# A minibinder against a gammaproteobacterial response regulator

The target was a DNA-binding response regulator from Gammaproteobacteria, possibly only part of the full protein. All structures and outcomes described here were predicted computationally, and none was measured.

Target sequence: MRVLVVDDDPALRSGLCEQLQAAGLDAESAARADEADTWVRTTRFAAVVLDLGLPDGDGLDLIRQWRHRGIDTPVLVLSARGTPDERADGLEAGANDYLGKPFHGRELLARLRRLMQGNASLREPLRLGPDGSVRFDLVDESVEREGEQLALSPTLRRVLGVLVAARGRAVSKAHLMDQVRDLEAVASDNAVEQWIRRLRQRLGAALIVTVPGQGYAVTLFRRSP

Starting design: MARPLTAEDFRELGLDDLIAGALEELEELDPDAAYAIPFEVDGQYYVAFVQPDPDDPSRYVIFGYARREDDRAVPLDPPVPIRRRRR

Folding the sequences together gives this model.
């Protein structure tokens, strides 16, 4: 899933993008309202993290413009100060959630995932691979192949979950290793290749493609009517 | 907006040969792996998905493709075979 981070503070913007990428999300960033507007008009995002104090305008006005254009991308507002009236103004402008600075990175991720899960629950279920025989449940992270539940090890399920969360974008070997570090205290140099091979054996070779020089991606296909 | 590419479009535009050439330029091929291979048509950027042909592992097939901006692939059914070049 792709997320846009809009904040004029370069350290915060860089730090948020790193946290989002470590969580298996694609992150783009903008420092200004005009950049953010261009991104949102030209690219699909699962959510936007938006600081209100932008150098070229009020972030609430940006949200109002998006809502008037029929753009319903979920928006999590960041603010250094938020009185009850300021939070009400954000929600009336069309923001979906609000988070005060300073914030904990885990709280930001939890709120952001909730916004994206609400949006994803309105979509068709994810069917993986070219024949749609593999189904991934976004709520409980269960896996089916050809109507049968599959028991995957915690490590394989984490690897698949990271790939699915990337929504068909390449995930590097280094990111996959990092995402399983709490489950695999010691892993060999070829551990990722072994995990991908096991997933291909269990779920089909076409499910996961190697992206040369970049890593691995799941294949998401359009559902036939 | 570009129309979807069909299996016939791949052959008529020579994309099967282009993707075969790109695949052969990879340093190491895993015989059990599927690959994502970039290509371009009329200034539009795409990714082709290839795997060993399940019925003939000496060949690859293109089983789908996506525009670079899209989060969903279009299946090619039947898959488009590509031949391996001989030296």
């Amino acid at each position: 899933m792709r997320v846009l981070v809009v904040d004029d503070d370069p350290a915060l913007r860089s730090g948020l993008c790193e946290q989002l990428q470590a969580a298996g999300l694609d992150a783009e960033s903008a420092a200004r309202a005009d950049e953010a507007d261009t991104w949102v008009r030209t690219t699909r995002f699962a959510a936007v993290v938006l600081d209100l104090g932008l150098p070229d305008g009020d972030g609430l006005d940006l949200i109002r413009q998006w809502r008037h254009r029929g753009i319903d991308t979920p928006v999590l507002v960041l603010s250094a100060r938020g009185t009850p009236d300021e939070r009400a103004d954000g929600l009336e402008a069309g923001a979906n959630d609000y988070l005060g600075k300073p914030f904990h990175g885990r709280e930001l991720l939890a709120r952001l995932r909730r916004l994206m899960q609400g949006n994803a629950s309105l979509r068709e279920p994810l069917r993986l691979g070219p024949d749609g025989s593999v189904r991934f449940d976004l709520v409980d992270e269960s896996v089916e192949r050809e109507g049968e539940q599959l028991a995957l090890s915690p490590t394989l399920r984490r690897v698949l979950g990271v790939l699915v969360a990337a929504r068909g974008r390449a995930v590097s070997k280094a990111h996959l290793m990092d995402q399983v570090r709490d489950l695999e205290a010691v892993a060999s140099d070829n551990a990722v290749e072994q995990w991908i091979r096991r997933l291909r054996q269990r779920l089909g070779a076409a499910l996961i493609v190697t992206v040369p020089g970049q890593g691995y991606a799941v294949t998401l296909f359009r559902r036939s009517p | 907006m570009a129309r979807p590419l069909t299996a016939e479009d791949f052959r008529e535009l020579g994309l099967d040969d282009l993707i075969a050439g790109a695949l052969e330029e990879l340093e190491e091929l895993d015989p059990d792996a599927a690959y994502a291979i970039p290509f371009e048509v009329d200034g539009q950027y795409y990714v082709a998905f290839v795997q060993p042909d399940p019925d003939d592992p000496s060949r690859y097939v293109i089983f789908g493709y996506a525009r670079r901006e899209d989060d969903r692939a279009v299946p090619l059914d039947p898959p488009v075979p590509i031949r391996r070049r001989r030296r």

The 87-residue binder sat against the target's C-terminal region. In its first strand, Ala34 and Ala36 paired backbone to backbone with target Thr210, while Ala73 in its fourth strand paired with target Leu220 and Arg222. Between them, binder Phe49 and Phe63 covered a largely nonpolar patch including Ala206, Val209 and Phe221. Binder Asp70 and Asp71 formed salt bridges with target Arg222 and Arg167, respectively.

Each mutant was built on the best design so far, the current lead, and compared with it.

## The central sheet and the arginine-rich rim

Changing glutamine 51 to methionine improved the modelled interface. In the binder's second strand, the glutamine had only grazed target Ala205 and Ala206. Methionine settled against Ala206, and binder Ala36 gained contact with target Val211. A flexible, nonpolar side chain probably suited these alanines better than an amide. This mutant became the current lead.

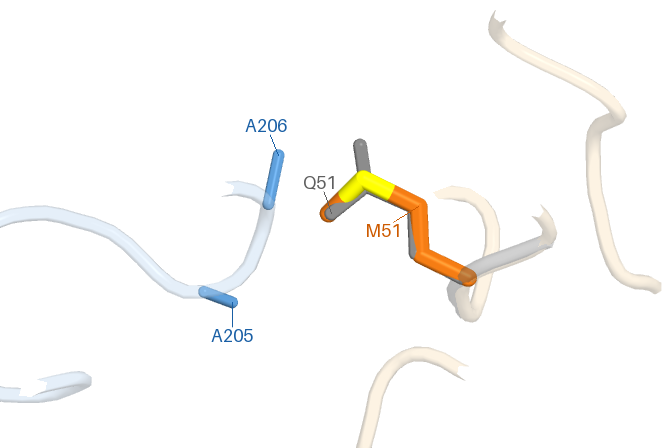
Glutamine 51 to methionine beside target Ala205 and Ala206, with the old side chain gray, the new one orange and target residues blue. Only one of the repeated predictions is pictured each time, with dashes for its possible hydrogen bonds; the description keeps to bonds found in a majority of the models.

Substituting arginine 72 to glutamate was predicted to impair binding. This fourth-strand arginine had lain against target Leu220, Phe221 and Arg222, despite the like charge of nearby Arg167. Glutamate touched only Arg222, so the lost packing apparently outweighed any relief from repulsion.

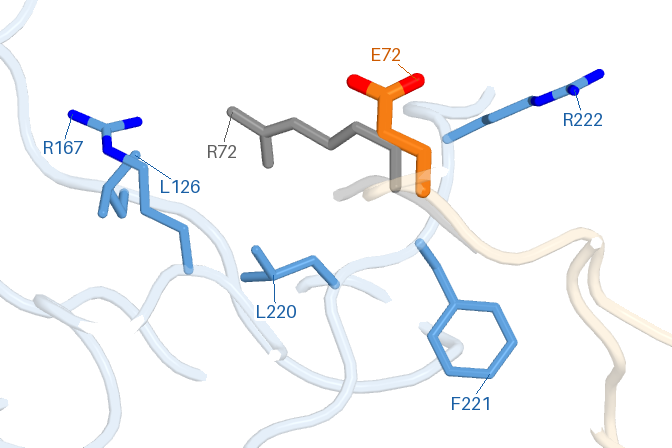
Arginine 72 to glutamate, with target Arg167, Leu220, Phe221 and Arg222.

With aspartate 71 to glutamate, the modelled interface deteriorated. In the current lead, this loop aspartate only brushed target Arg167 and Leu220. Glutamate instead met Ala205 and formed a salt bridge with Arg200, but the binder had adopted a different pose, so this was no simple addition to the existing interface.

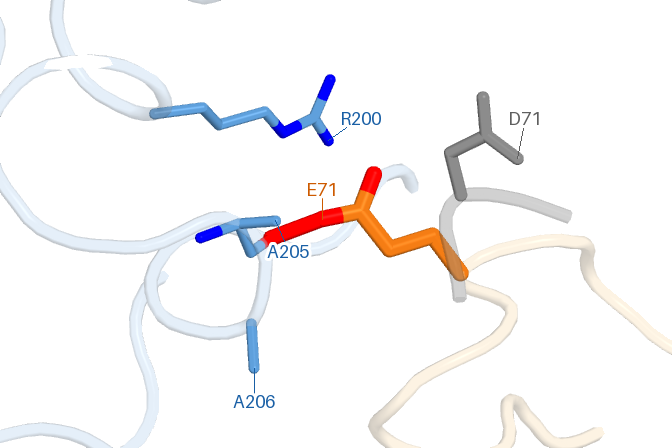
Aspartate 71 to glutamate near target Arg200, Ala205 and Ala206, with the old binder laid onto the new pose.

## The first strand and a neighbouring loop

The substitution of leucine 26 to tryptophan was predicted to impair binding severely. Both residues rested against target Pro212 from a binder loop, so the contacts did not explain the loss. The indole may have been too bulky.

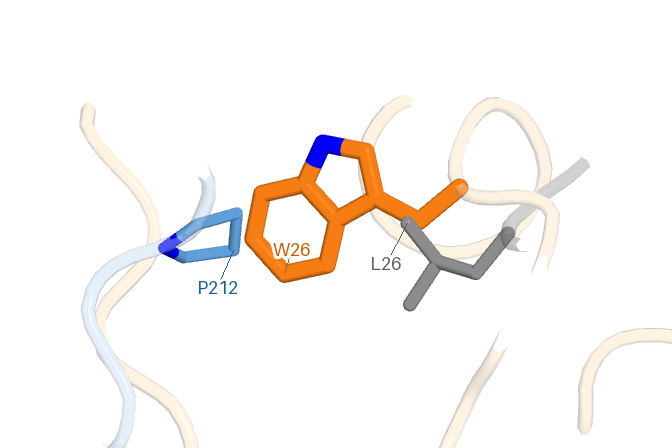
Leucine 26 to tryptophan beside target Pro212.

Changing alanine 36 to valine made the modelled interface deteriorate. Valine kept the backbone pairing with target Thr210 and the contacts with Val209 and Val211. The contacts offered no explanation, though a branched side chain may have fitted less comfortably between closely paired strands.

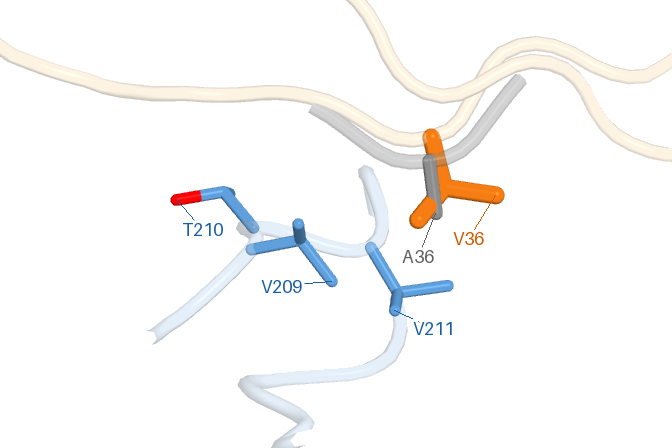
Alanine 36 to valine, with target Val209, Thr210 and Val211.

For alanine 34 to tryptophan, the modelled interface deteriorated sharply. Alanine had touched target Val209 while its backbone hydrogen-bonded to Arg200 and Thr210. The mutant could not be placed reliably on the target, suggesting that there was no room for a large ring.

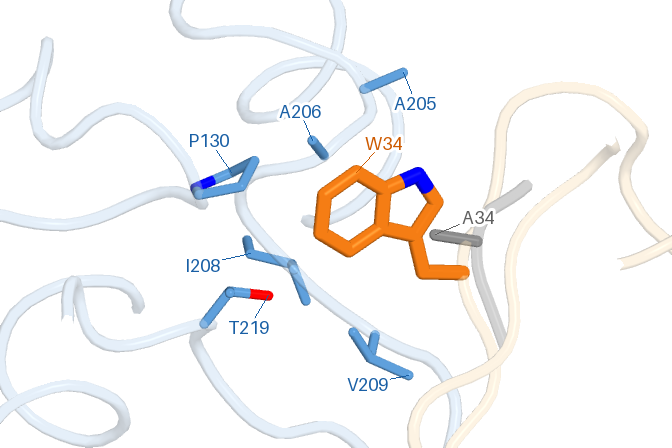
Alanine 34 to tryptophan among target Ala205, Ala206, Ile208 and Val209.

## The two strand pairings

Valine 74 to aspartate was predicted to improve binding. Valine, in the binder's fourth strand, had simply leaned against target Arg222, whereas aspartate formed a salt bridge with it. Giving the arginine a complementary charge was the likely benefit. The current lead now carried both Met51 and Asp74.

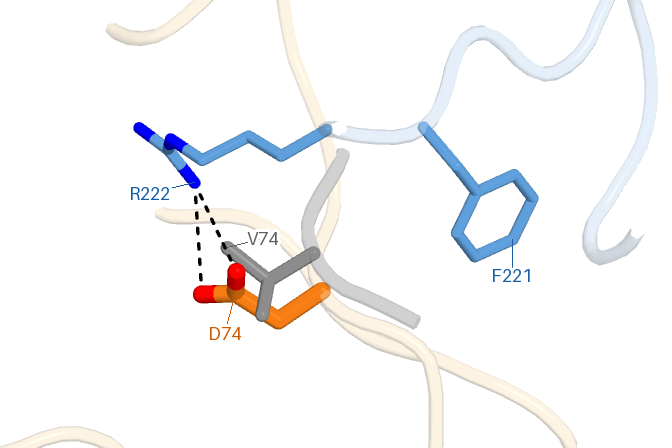
Valine 74 to aspartate, with target Phe221 and Arg222.

Next door, alanine 73 to proline caused a large deterioration in the modelled interface. Proline still touched target Leu220 and Phe221 and kept the backbone hydrogen bond to Arg222, but lost the one to Leu220. Proline has no amide hydrogen to donate, which probably broke the strand pairing there.

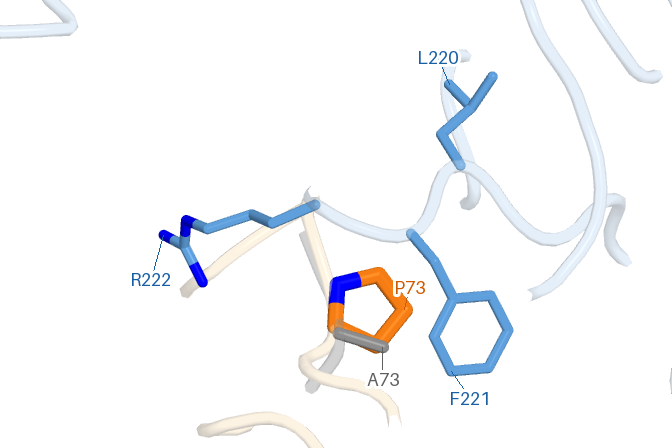
Alanine 73 to proline against target Leu220, Phe221 and Arg222.

Back in the first strand, alanine 34 to methionine was predicted to impair binding greatly. Methionine kept target Val209 and the Thr210 pairing, and reached Ala206. However, the backbone hydrogen bond to Arg200 disappeared, and binder Ala36 lost contact with Val209. As with tryptophan, extra bulk seemed to be the problem.

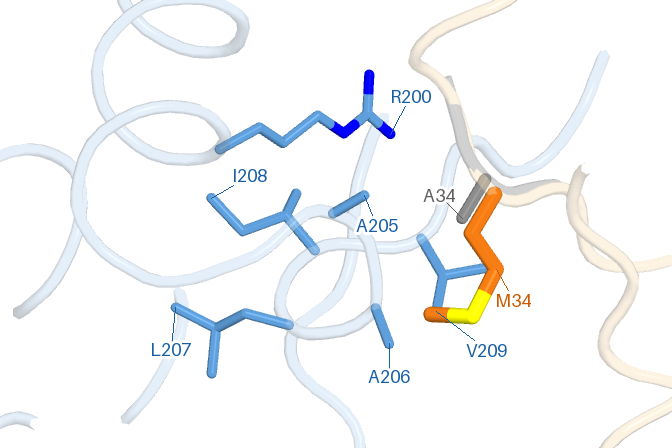
Alanine 34 to methionine, with target Arg200, Ala206 and Val209.

## The fourth strand

Arginine 72 to tyrosine left the modelled interface essentially unchanged, and the current lead stayed. In that lead, the arginine touched target Leu220 and Arg222 and made a backbone hydrogen bond to the latter, but lay near the positive charges of Arg44 and Arg167. Tyrosine shed both the repulsion and the hydrogen bond while covering Leu220, Phe221 and Arg222. Taken with the glutamate result, this suggested that packing mattered more here than charge.

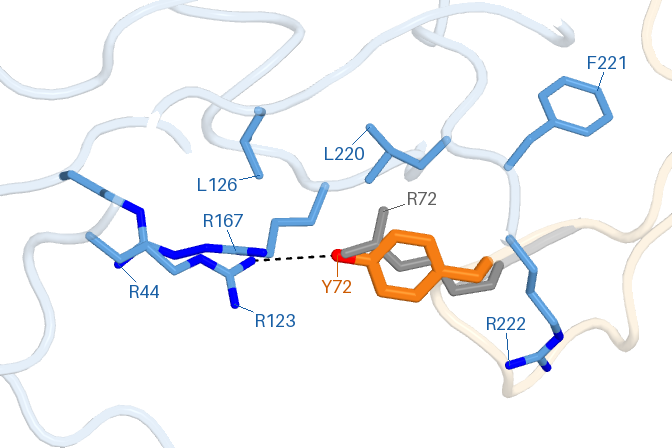
Arginine 72 to tyrosine, with target Arg44, Arg167, Leu220, Phe221 and Arg222.

Together, arginine 72 to tryptophan, alanine 73 to aspartate and proline 75 to aspartate were predicted to impair binding severely. The pose shifted, positions 72 and 73 lost stable contact, and position 75 exchanged target Phe221 for salt bridges with Arg69 and Arg169. Binder Asp74 also found Arg169, but Phe49 lost target Thr219, Phe63 lost Phe221, and Asp70 lost Arg222. The new charge pairs apparently could not replace the strand pairing and packing, though no single substitution could be blamed.

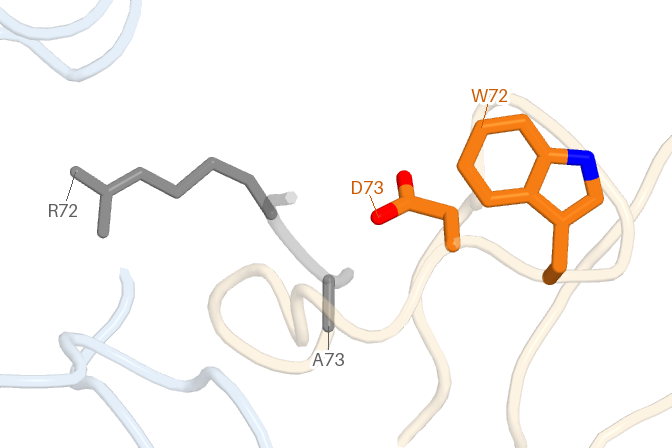
Arginine 72 to tryptophan and alanine 73 to aspartate, with the old binder laid onto the new pose and no target residue close enough to draw.

## The nonpolar centre and its border

Combining leucine 26 to isoleucine, alanine 34 to glutamate and alanine 36 to glutamine made the modelled interface deteriorate badly. The original residues had spanned target Val209 to Pro212, but the mutant had no dependable placement. Longer polar side chains at both alanines plausibly disrupted the close pairing, although their separate effects were unresolved.

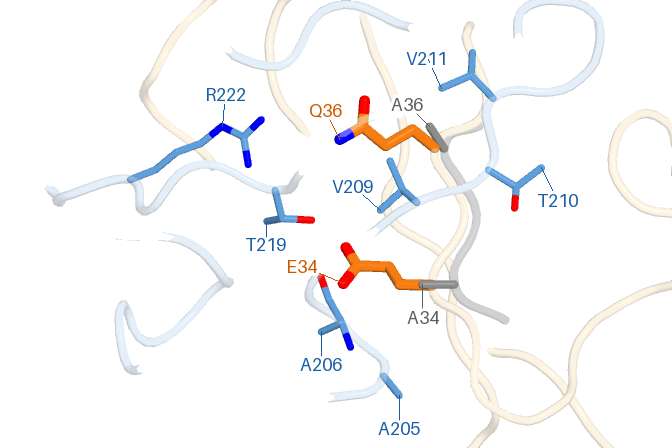
Alanine 34 to glutamate and alanine 36 to glutamine, with target Val209, Thr210 and Val211.

A mutant carrying phenylalanine 49 to aspartate, phenylalanine 63 to methionine and proline 75 to isoleucine was predicted to impair binding heavily. All the original residues had touched target Phe221, with Phe49 also covering Val209 and Thr219, and Phe63 covering Pro130 and Ala206. No convincing complex emerged. Removing both rings and introducing a charge probably spoiled this nonpolar cluster.

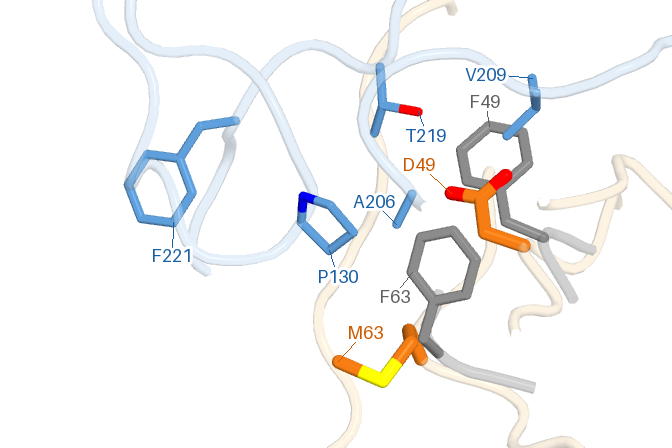
Phenylalanine 63 to methionine and phenylalanine 49 to aspartate, with target Pro130, Ala206, Val209, Thr219 and Phe221.

With alanine 36 to methionine, methionine 51 to glutamate and phenylalanine 63 to alanine, the modelled interface deteriorated steeply, and the binder's position became uncertain. Crowding near target Val209, a charge beside Ala206 and a cavity over Phe221 could each have contributed.

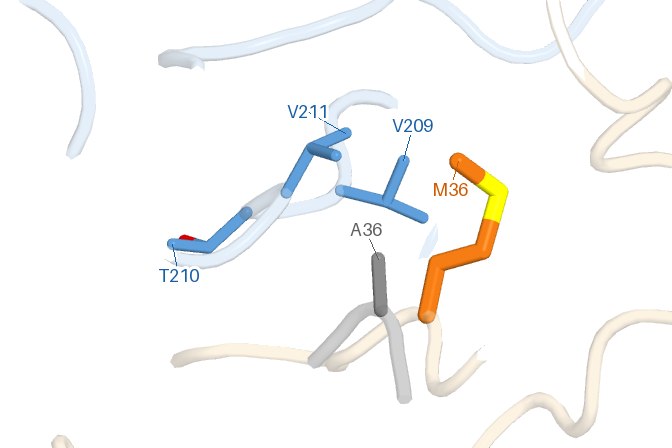
Alanine 36 to methionine beside target Val209, Thr210 and Val211.

## The acidic loop and the first strand

Aspartate 71 to leucine was predicted to impair binding drastically. Aspartate had made only glancing contact with target Arg44, Arg167 and Leu220. Leucine appeared in a different pose, touching Val211 and pairing its backbone with Ala170. A nonpolar residue may have been poorly suited to the basic rim, though the rearrangement obscured the cause.

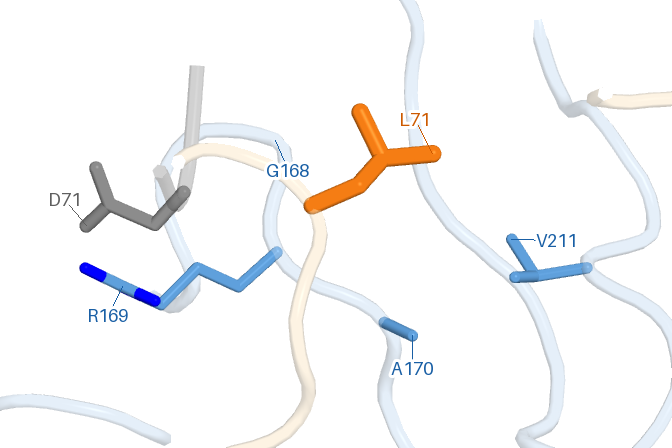
Aspartate 71 to leucine near target Ala170 and Val211, with the old binder laid onto the new pose.

The combination of leucine 26 to isoleucine, alanine 66 to lysine and aspartate 71 to glutamate improved the modelled interface. Isoleucine kept target Pro212, and third-strand position 66 had no persistent target contact before or after. Glutamate lay against Arg167 and Leu220 and formed a salt bridge with Arg167. Binder Tyr35 also gained Pro212, and Arg72 touched Phe221 and hydrogen-bonded to its backbone.

Glutamate's longer reach may have helped, but alone, in an earlier lead, it had been predicted to impair binding. The credit therefore belonged to the combination, which became the current lead.

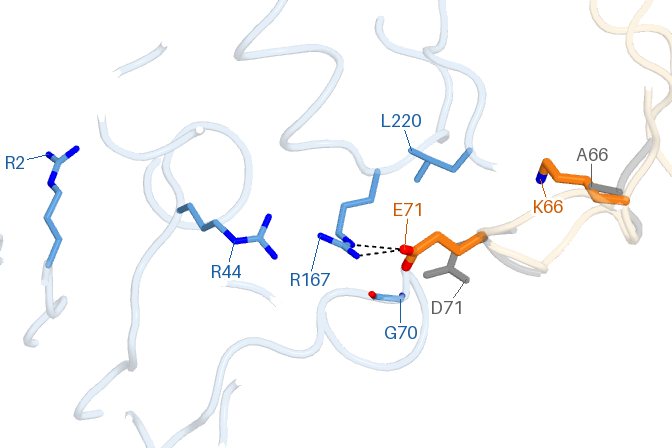
Aspartate 71 to glutamate and alanine 66 to lysine, with target Arg44, Arg167 and Leu220.

Changing alanine 36 to lysine was predicted to impair binding severely. Lysine kept target Val209 and the Thr210 pairing, touched Val211 and hydrogen-bonded to the backbone of Gly168. However, the pose shifted and binder Phe49 lost target Phe221. Accommodating the long side chain apparently came at the expense of central packing.

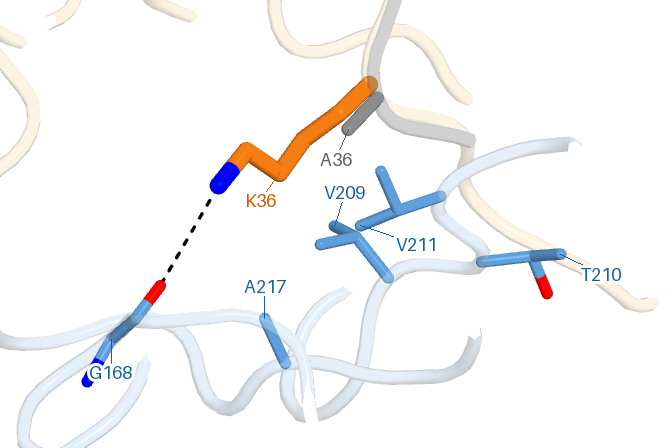
Alanine 36 to lysine, with target Gly168, Val209, Thr210 and Val211.

## The whole interface

The best design carried Ile26, Met51, Lys66, Glu71 and Asp74. Its interface was confidently modelled and greatly improved over the start.

Final design: MARPLTAEDFRELGLDDLIAGALEEIEELDPDAAYAIPFEVDGQYYVAFVMPDPDDPSRYVIFGYKRREDERADPLDPPVPIRRRRR

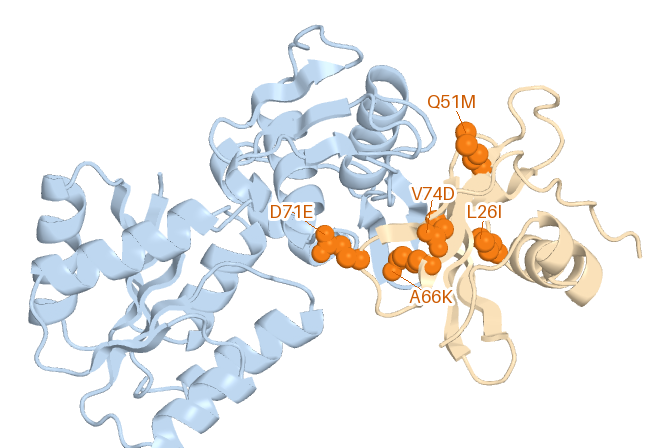
The final complex, with the target pale blue, the binder pale orange and side chains that differ from the start as orange spheres.

The predictions favored a binder that paired its backbone with the target at Thr210 and along Leu220 to Arg222. That meant small alanines at binder positions 34 and 36, and an available backbone amide at 73. Between the pairings, they favored methionine at 51 against target Ala206 and retaining Phe49, Phe63 and Pro75 around Phe221, although those three were only changed in combinations.

At the rim, the preferred design offered acids to target arginines: Asp70 and Asp74 to Arg222, and Glu71, which succeeded only alongside other substitutions, to Arg167. Position 72 suited a side chain able to cover Leu220, whether arginine or tyrosine, and position 26 suited a medium-sized aliphatic residue against Pro212.

The predictions disfavored bulk at 26, 34 or 36, proline at 73, glutamate at 72, leucine at 71, and new salt bridges or hydrogen bonds that came with a displaced binder.